The target is the probable septum site-determining protein MinC from Megamonas, possibly a single domain of it.

Target sequence: MNELITFKGSNDGLILVITKKANFNQIKEALSKKLASCSNFFEDNTTISLKDDKFSQEEQNILADILKQYQLNLKIVAVDKTATNQHCSAQNPPLIIKRTVRGGEEIFSKGSIVIEGNVNPGAKIIAGGNIDIHGHCRGIVYAGAYGDINSYIIADKLSPLQIRIAHLIARAPDNSENITDNKKSSTPEKAIICDNTIILEPFNREN

Starting nanobody, numbered sequentially like the target: QVQLQESGGGLVQAGGSLRLSCAASGNISSIKGMGWYRQAPGKEREFVAAIFIGGNTYYADSVKGRFTISRDNAKNTVYLQMNSLKPEDTAVYYCASFPTDYWGQGTQVTVSS

Modelled complex:
Amino acid sequence: MNELITFKGSNDGLILVITKKANFNQIKEALSKKLASCSNFFEDNTTISLKDDKFSQEEQNILADILKQYQLNLKIVAVDKTATNQHCSAQNPPLIIKRTVRGGEEIFSKGSIVIEGNVNPGAKIIAGGNIDIHGHCRGIVYAGAYGDINSYIIADKLSPLQIRIAHLIARAPDNSENITDNKKSSTPEKAIICDNTIILEPFNREN
Amino acid sequence: QVQLQESGGGLVQAGGSLRLSCAASGNISSIKGMGWYRQAPGKEREFVAAIFIGGNTYYADSVKGRFTISRDNAKNTVYLQMNSLKPEDTAVYYCASFPTDYWGQGTQVTVSS
Repeated sequence: MNELITFKGSNDGLILVITKKANFNQIKEALSKKLASCSNFFEDNTTISLKDDKFSQEEQNILADILKQYQLNLKIVAVDKTATNQHCSAQNPPLIIKRTVRGGEEIFSKGSIVIEGNVNPGAKIIAGGNIDIHGHCRGIVYAGAYGDINSYIIADKLSPLQIRIAHLIARAPDNSENITDNKKSSTPEKAIICDNTIILEPFNREN
Repeated sequence: QVQLQESGGGLVQAGGSLRLSCAASGNISSIKGMGWYRQAPGKEREFVAAIFIGGNTYYADSVKGRFTISRDNAKNTVYLQMNSLKPEDTAVYYCASFPTDYWGQGTQVTVSS
């Protein structure tokens, strides 16, 4: 199912991602086949972003024509090859919140979020990427909200009401808030997806 | 502000097929993915399948190869094609949205042996 071509979601539209090395004819055929099999998959006039780092103008025009047949618009995103290591770095700047997030607040970013403070009960943090909390998390945290199963959540103390990563949901067991459980680690923890399940593992911030 | 309406449930013999539908209405621009969960009597609700606006699909291991999730953007509807159904697939199937947590009312699927 994960073919030569896939689309990655964003608030503004979609990103066309080429997952394997291929020549242009293979890419063209894969795009045409994908669109034919799911032509109403996207809203009309959805913008498809493409990184302009390996296609000639003629090739870009051909891809745009294919997309236009399905009422999709191609947007070429210019990338300075000397200045950035594109999506490979995963180091795009996060939204940084330099305070405690209080109950009733909702923090949202289509990218990653770093919180320099606590996340109190009743707070909700939603990120398209990763969530890193330098404090005690007791709220709801949702990483990879656009379907990125490789997203993670880190907190100095992870005691959330609910953890979500992409399509998976984990919540505190009924007795996880039991006061007699003084053995809960104060070590940072990382929540990730492993084998279709959200797991917690110790995390060393000085790694 | 989002309503999810399931349909397509029912009774089917083992080995048969059903197609579930989930139509979304309201403020659908906030929806970046939709999926299916199910709950059999006496069991916890479990993930079945999901599809996100980028086209990425995910399946529980127990249904992989038998179930296919798809989306019709024009109708804002997600489908779950369930083939080779087994009695253990008997459950209430719930549609859900991502990232905002809206749920449908559920539709019963019963697979008789």

All structures and binding effects here are computed, not measured.

## Phe98Tyr and Asp101His

What happens when the binder's CDR3 takes both Phe98Tyr and Asp101His?

Prediction: The pair is expected to hurt badly. In the starting design, Phe98 rests against target His167 and Asp101 forms a salt bridge with target Arg164. The variant cannot be placed reliably. Losing the negative charge may matter, but the edits' effects cannot be separated.

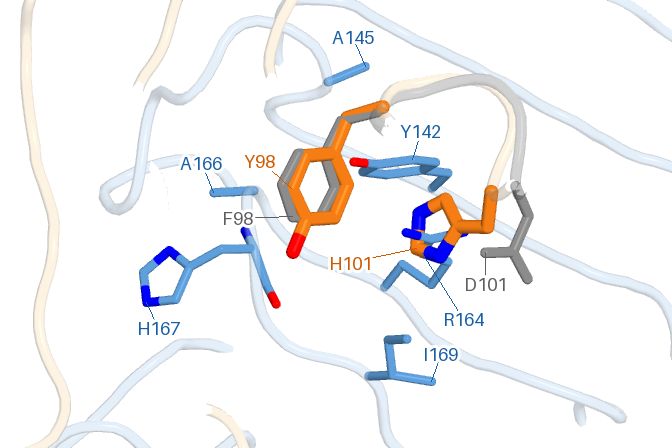
Asp101His and Phe98Tyr overlaid on the earlier pose near target Arg164 and His167, with old side chains gray, new ones orange and target residues blue. Here and below, any dashes link polar atoms that lie close in one sampled model; some don't hold up in repeat predictions, and the text doesn't count them.

## Tyr58Arg

Can arginine stand in for a CDR2 tyrosine, as in Tyr58Arg?

Prediction: Binding is predicted to weaken sharply. Tyr58 lies against target Ile149 and His167 and hydrogen-bonds to the Gly147 backbone. With arginine, no dependable pose emerges; a flexible, charged chain probably replaces the ring poorly.

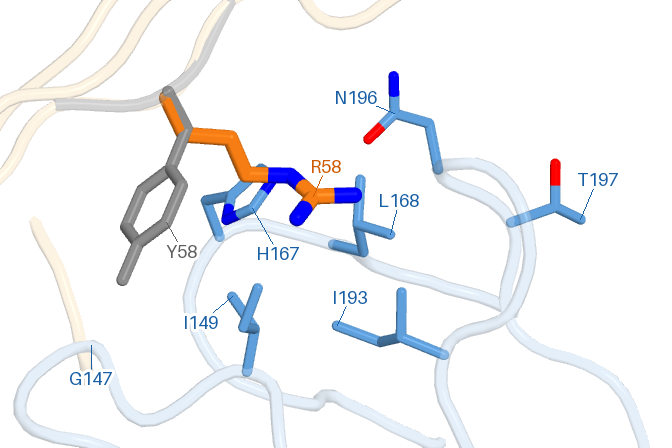
Tyr58Arg overlaid on the earlier pose, beside target Gly147, Ile149 and His167.

## Asn56Thr

What about trading one polar CDR2 residue for another with Asn56Thr?

Prediction: This variant is expected to be a weaker binder. Asn56 hydrogen-bonds to target Thr6, while the variant's placement is uncertain. Threonine's branching near the backbone may suit this loop poorly.

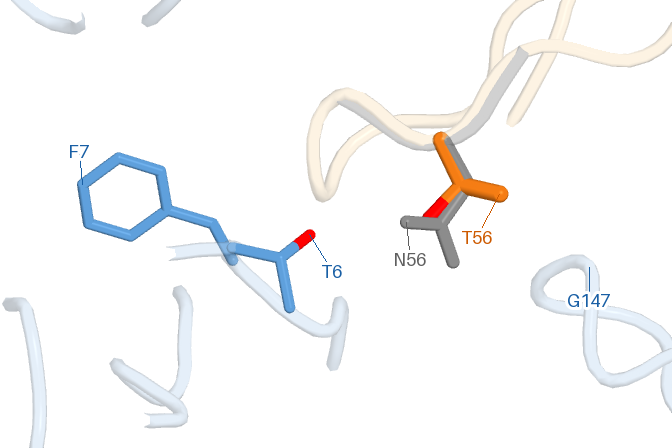
Asn56Thr overlaid on the earlier pose, near target Thr6 and Phe7.

## Phe98Leu

How does Phe98Leu, hydrophobic but not aromatic, fare in CDR3?

Prediction: It is predicted to be severely damaging. Phe98 meets target His167, and leucine leaves the complex without a trustworthy model. A flat ring may fit against that histidine better than a branched chain.

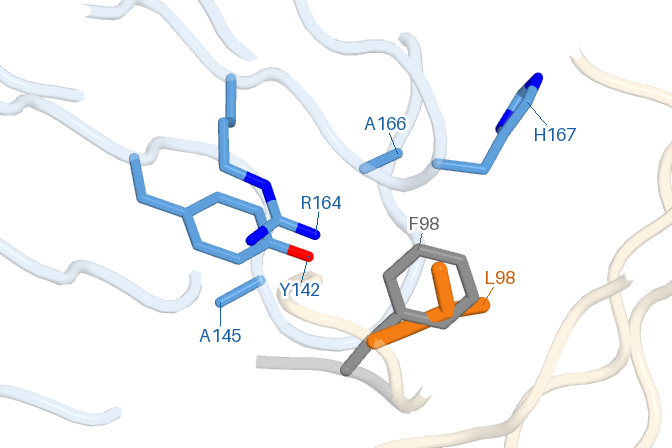
Phe98Leu overlaid on the earlier pose, near target Ala166 and His167.

## Tyr58Ser

What if Tyr58Ser keeps a hydroxyl in CDR2 but drops the ring?

Prediction: The variant is predicted to bind more weakly. Its pose is unresolved, but serine is probably too short to reproduce tyrosine's contacts with target Gly147, Ile149 and His167.

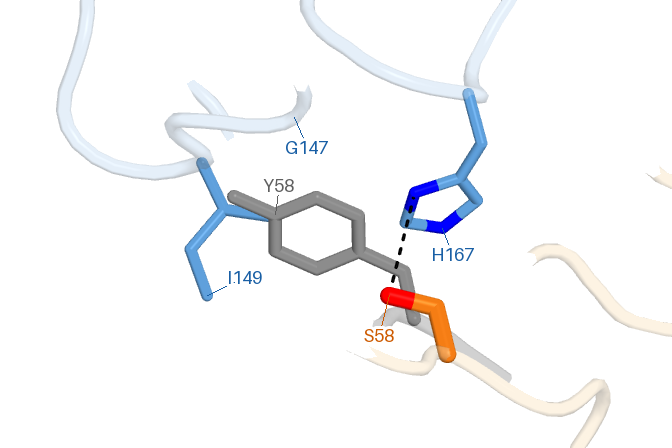
Tyr58Ser with target Gly147, Ile149 and His167.

## Phe52Tyr

What does adding a hydroxyl through Phe52Tyr do in CDR2?

Prediction: It is predicted to strengthen binding, and this variant replaces the starting design as the running best. Phe52 touches target Tyr146, Gly147, Ala166 and His167. Tyrosine keeps all but Ala166 and hydrogen-bonds to the His167 backbone, plausibly anchoring the ring. Elsewhere, binder Asp101 gains a salt bridge with target Lys124 and binder Trp103 reaches target Ile169, although binder Tyr58 loses its hydrogen bond to Gly147.

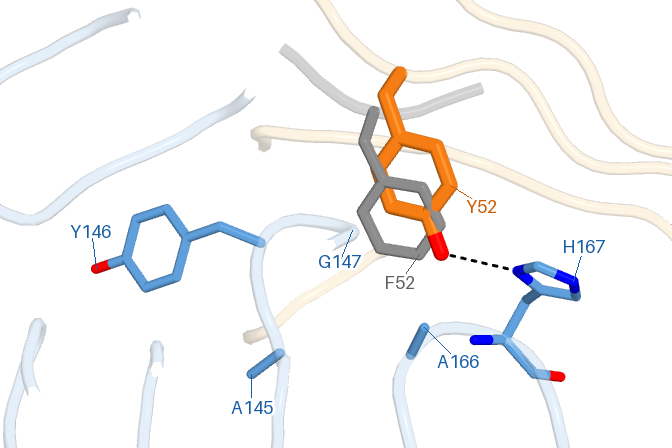
Phe52Tyr among target Tyr146, Gly147, Ala166 and His167.

## Ser29Thr

Does the extra methyl group of Ser29Thr matter in CDR1?

Prediction: The edit is predicted to be tolerated, with no real gain, so serine stays. Ser29 touches target Glu43, whereas threonine makes no consistent contact. That interaction apparently contributes little.

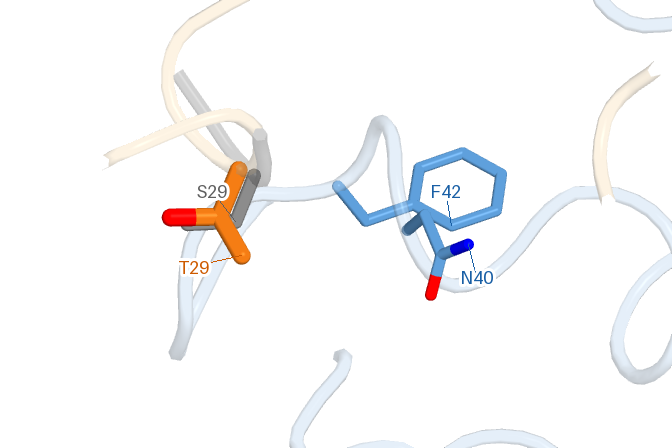
Ser29Thr near target Asn40 and Phe42, with the old binder overlaid on the new pose.

## Pro99Phe

What follows when Pro99Phe puts another aromatic ring in CDR3?

Prediction: Much weaker binding is expected than for the running best. Pro99 sits against target Ala145 and Tyr146. Phenylalanine keeps those partners, adds Phe108 and Ile126, and makes a backbone hydrogen bond to Tyr142, but the binder settles into a different position. Proline's compact, rigid ring may matter more than extra contacts.

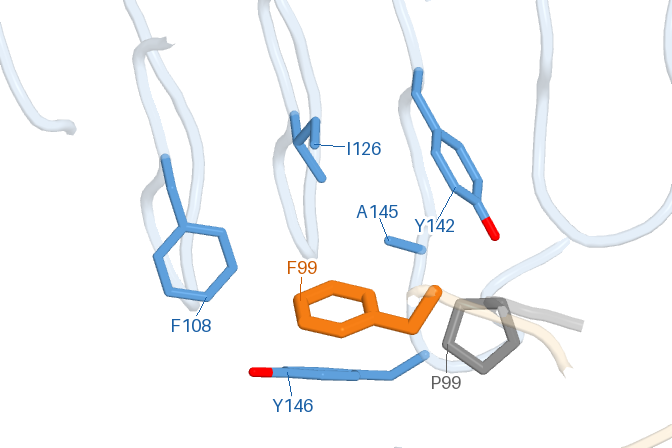
Pro99Phe with target Phe108, Ile126, Tyr142, Ala145 and Tyr146.

## Asp101Glu

How does CDR3 respond to a longer acid, Asp101Glu?

Prediction: The edit is expected to hurt. Glutamate retains aspartate's salt bridges with target Lys124 and Arg164, and binder Tyr37 and Phe98 also gain contact with Arg164. These contacts do not explain the setback, though ordering a more flexible side chain may carry a cost.

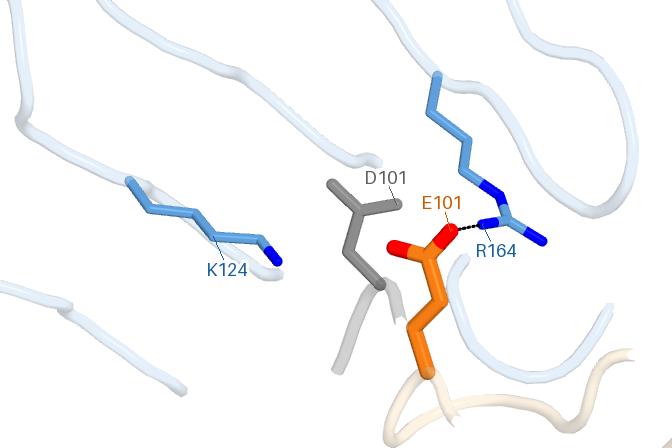
Asp101Glu with target Lys124 and Arg164.

## Tyr52Thr

Could a small hydroxyl-bearing residue serve in CDR2, as in Tyr52Thr?

Prediction: This variant is expected to be a far weaker binder. Tyr52 covers target Tyr146, Gly147 and His167 and hydrogen-bonds to the His167 backbone. Threonine yields no credible pose, suggesting that the hydroxyl needs the ring's reach and surface.

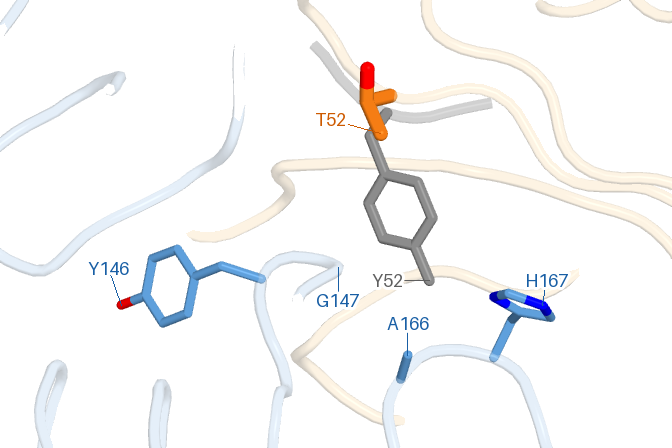
Tyr52Thr overlaid on the earlier pose, near target Tyr146, Gly147 and His167.

## Lys32Phe

What comes of exchanging a CDR1 charge for a ring with Lys32Phe?

Prediction: The variant is predicted to bind more tightly and becomes the running best. Lys32 touches only target Tyr146; phenylalanine also reaches Gly9 and Leu14, likely covering this largely nonpolar patch better. In the framework, binder Glu44 gains a salt bridge with target Arg171, while in CDR2 Ile51 meets target Phe41.

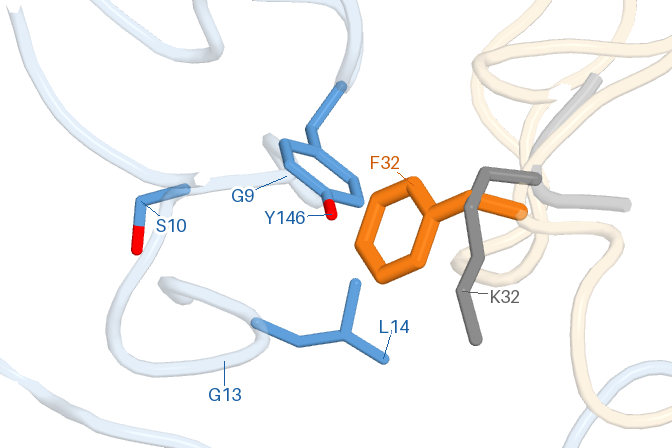
Lys32Phe with target Gly9, Leu14 and Tyr146.

## Pro99Leu

Where does an aliphatic replacement, Pro99Leu, leave CDR3?

Prediction: It is predicted to weaken binding. Leucine keeps proline's contact with target Tyr146 but exchanges Ala145 for Phe108, and the salt bridge from binder Glu44 to target Arg171 disappears. As with phenylalanine, added bulk or lost rigidity may be responsible.

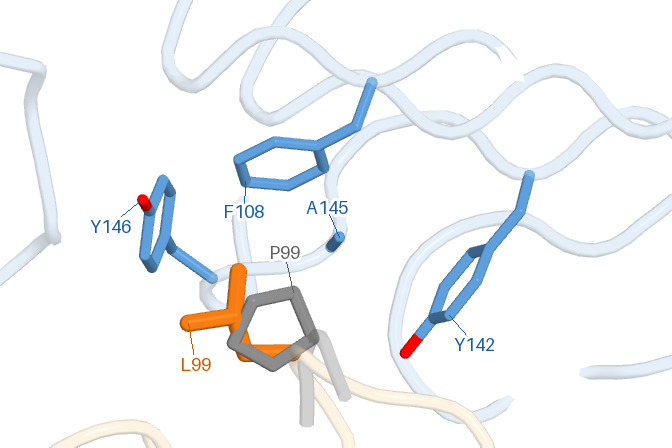
Pro99Leu with target Phe108, Ala145 and Tyr146.

## Asn56Gly

What if Asn56Gly removes a CDR2 side chain altogether?

Prediction: Essentially no change in binding is expected, and asparagine stays. In the running best, Asn56 only grazes target Thr6, Phe7 and Lys34, and glycine makes no lasting contact. Threonine's earlier penalty may therefore reflect its shape more than a lost hydrogen bond, although the surrounding design differs.

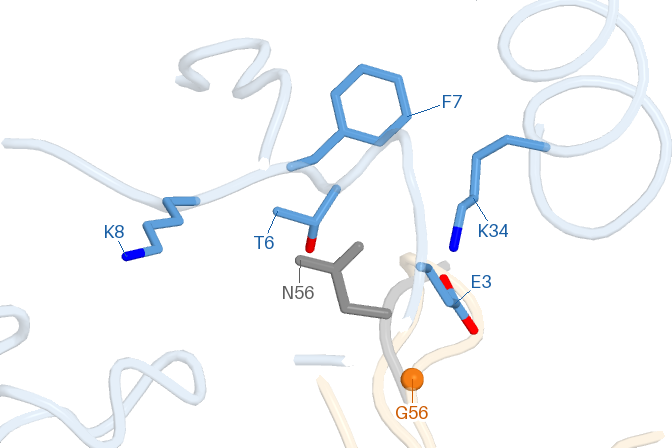
Asn56Gly near target Thr6, Phe7 and Lys34.

## Ile53Leu and Phe98Tyr

How do Ile53Leu in CDR2 and Phe98Tyr in CDR3 fare together?

Prediction: The pair is predicted to be advantageous, and both edits enter the running best. Ile53 touches target Leu14 and Phe41; leucine instead nestles among Cys38, Phe41 and Phe42. Tyr98 keeps the contact with target His167. Binder Ile31 now meets target Phe41 as Ile51 leaves it, and binder Asn73 trades contact with target Asn40 for Ser37.

Leucine may fit this hydrophobic patch better, but neither edit can be credited alone. Tyr98 is at least acceptable here, which casts suspicion on Asp101His in the first variant.

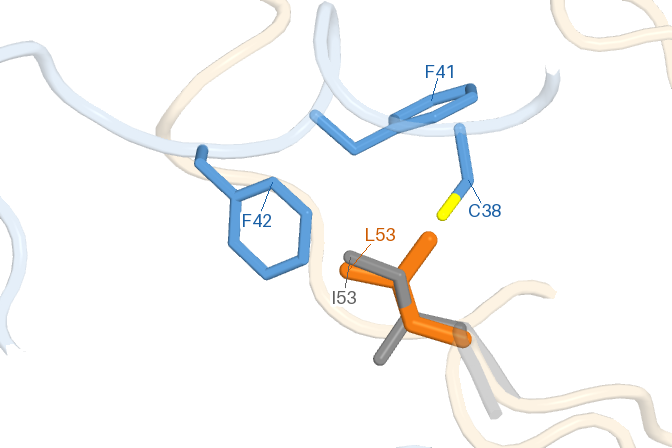
Ile53Leu with target Cys38, Phe41 and Phe42, with the old binder overlaid on the new pose.

## Tyr98Trp

What does a larger CDR3 ring system, Tyr98Trp, bring?

Prediction: It is expected to hurt greatly. Both residues touch target His167, so the contacts offer no explanation. Taken with the leucine variant, this suggests that the site favors a single aromatic ring.

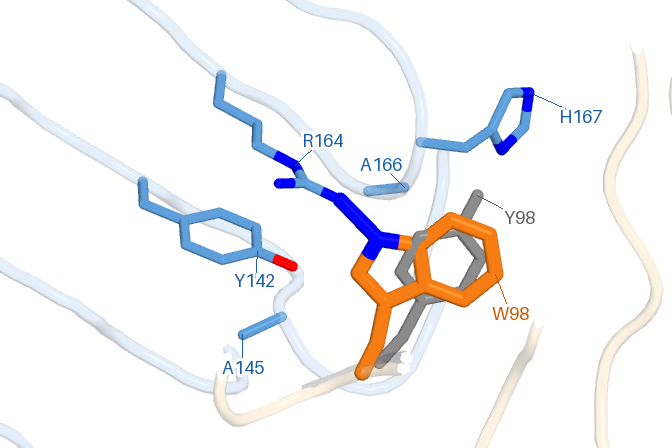
Tyr98Trp near target Arg164 and His167, with the old binder overlaid on the new pose.

## Phe32Leu

Is leucine interchangeable with phenylalanine in CDR1, as Phe32Leu would have it?

Prediction: The variant is predicted to bind far more weakly. Phe32 spans target Lys8, Gly9, Leu14 and Tyr146, while leucine reaches only Tyr146, as lysine did. Binder Asn73 regains target Asn40, but binder Tyr59 loses its backbone hydrogen bond to target Asn196. Bridging this patch seems to need the broad ring.

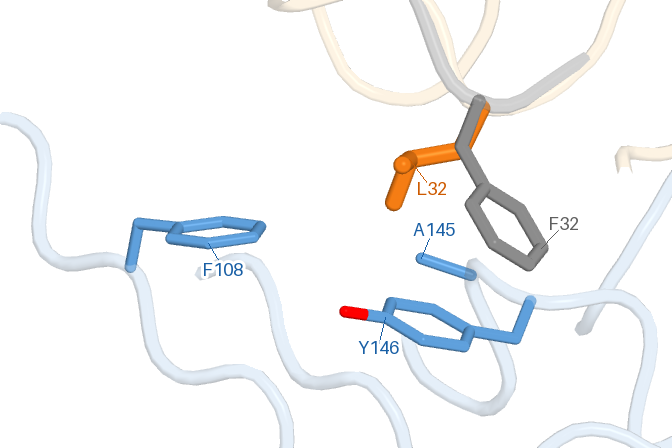
Phe32Leu near target Phe108, Ala145 and Tyr146, with the old binder overlaid on the new pose.

## Tyr58Ser revisited

How does Tyr58Ser behave in the current running best?

Prediction: Here it is predicted to be highly damaging. Serine still touches target His167 but loses Ile149. Binder Ile31, Tyr52 and Tyr59 also lose contacts with target Phe41, His167 and Asn196, respectively, though binder Gly54 gains a backbone hydrogen bond to target Lys34. The tyrosine ring may help seat the wider interface.

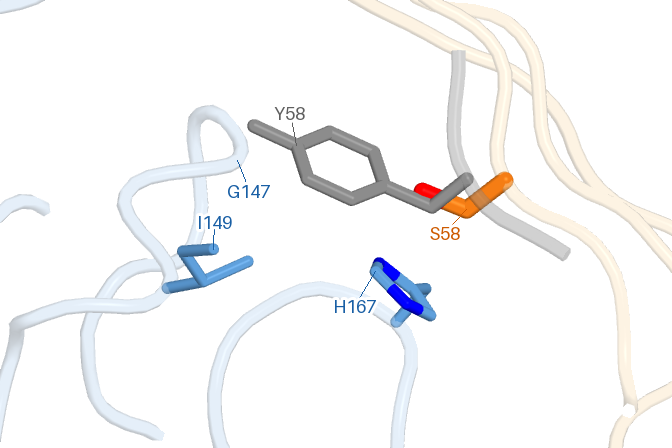
Tyr58Ser with target Gly147, Ile149 and His167.

## Ser29Asn and Asp101Gly

What results from combining Ser29Asn in CDR1 with Asp101Gly in CDR3?

Prediction: The combination is predicted to weaken binding and is not kept. Ser29 skims target Asn40 through Glu43, and asparagine only brushes Asn40 and Phe41. Glycine gives up the salt bridges with target Lys124 and Arg164, and binder Phe32 loses target Gly9. The missing charge is the likelier cause, but neither edit is isolated.

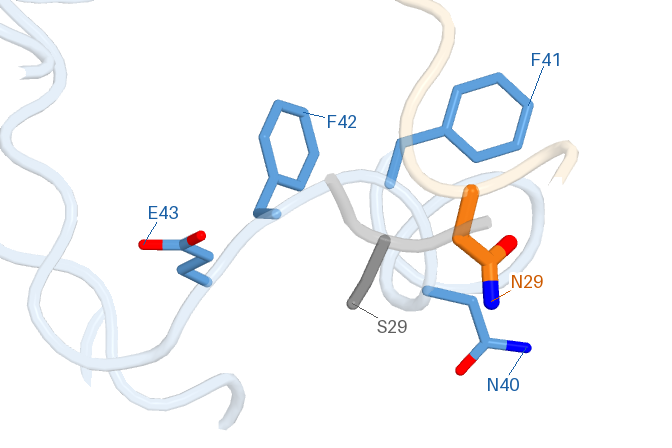
Ser29Asn near target Asn40, Phe41, Phe42 and Glu43.

## What the predictions favor

The overall best design carries Lys32Phe, Phe52Tyr, Ile53Leu and Phe98Tyr. It has a confidently modelled interface and is expected to be a much stronger binder than the starting nanobody.

Its sequence: QVQLQESGGGLVQAGGSLRLSCAASGNISSIFGMGWYRQAPGKEREFVAAIYLGGNTYYADSVKGRFTISRDNAKNTVYLQMNSLKPEDTAVYYCASYPTDYWGQGTQVTVSS

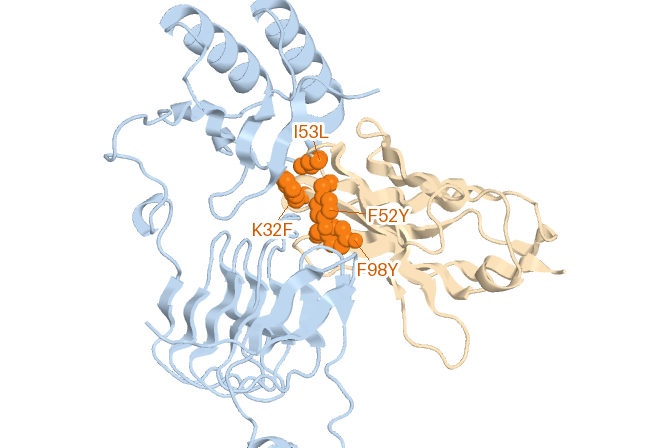
The final complex, with the target pale blue, the binder pale orange and side chains that differ from the start as orange spheres.

The predictions favor aromatic rings around target His167: tyrosine at binder position 52, where it also hydrogen-bonds to the target backbone, tyrosine at 58, and tyrosine or phenylalanine at 98. Binder Phe32 bridges target Leu14 and Tyr146, while Leu53, tested only in combination, suits the patch around target Phe41. CDR3 does best with compact Pro99 and with Asp101 facing target Lys124 and Arg164. Binder positions 29 and 56 seem peripheral, although threonine at 56 is disfavored.

The changes to avoid are nonaromatic replacements at 32, 52, 58 and 98, tryptophan at 98, extra bulk at 99, and lengthening or, probably, removing the acid at 101. In these models, the target rewards side chains of the proper shape and size more than additional contacts.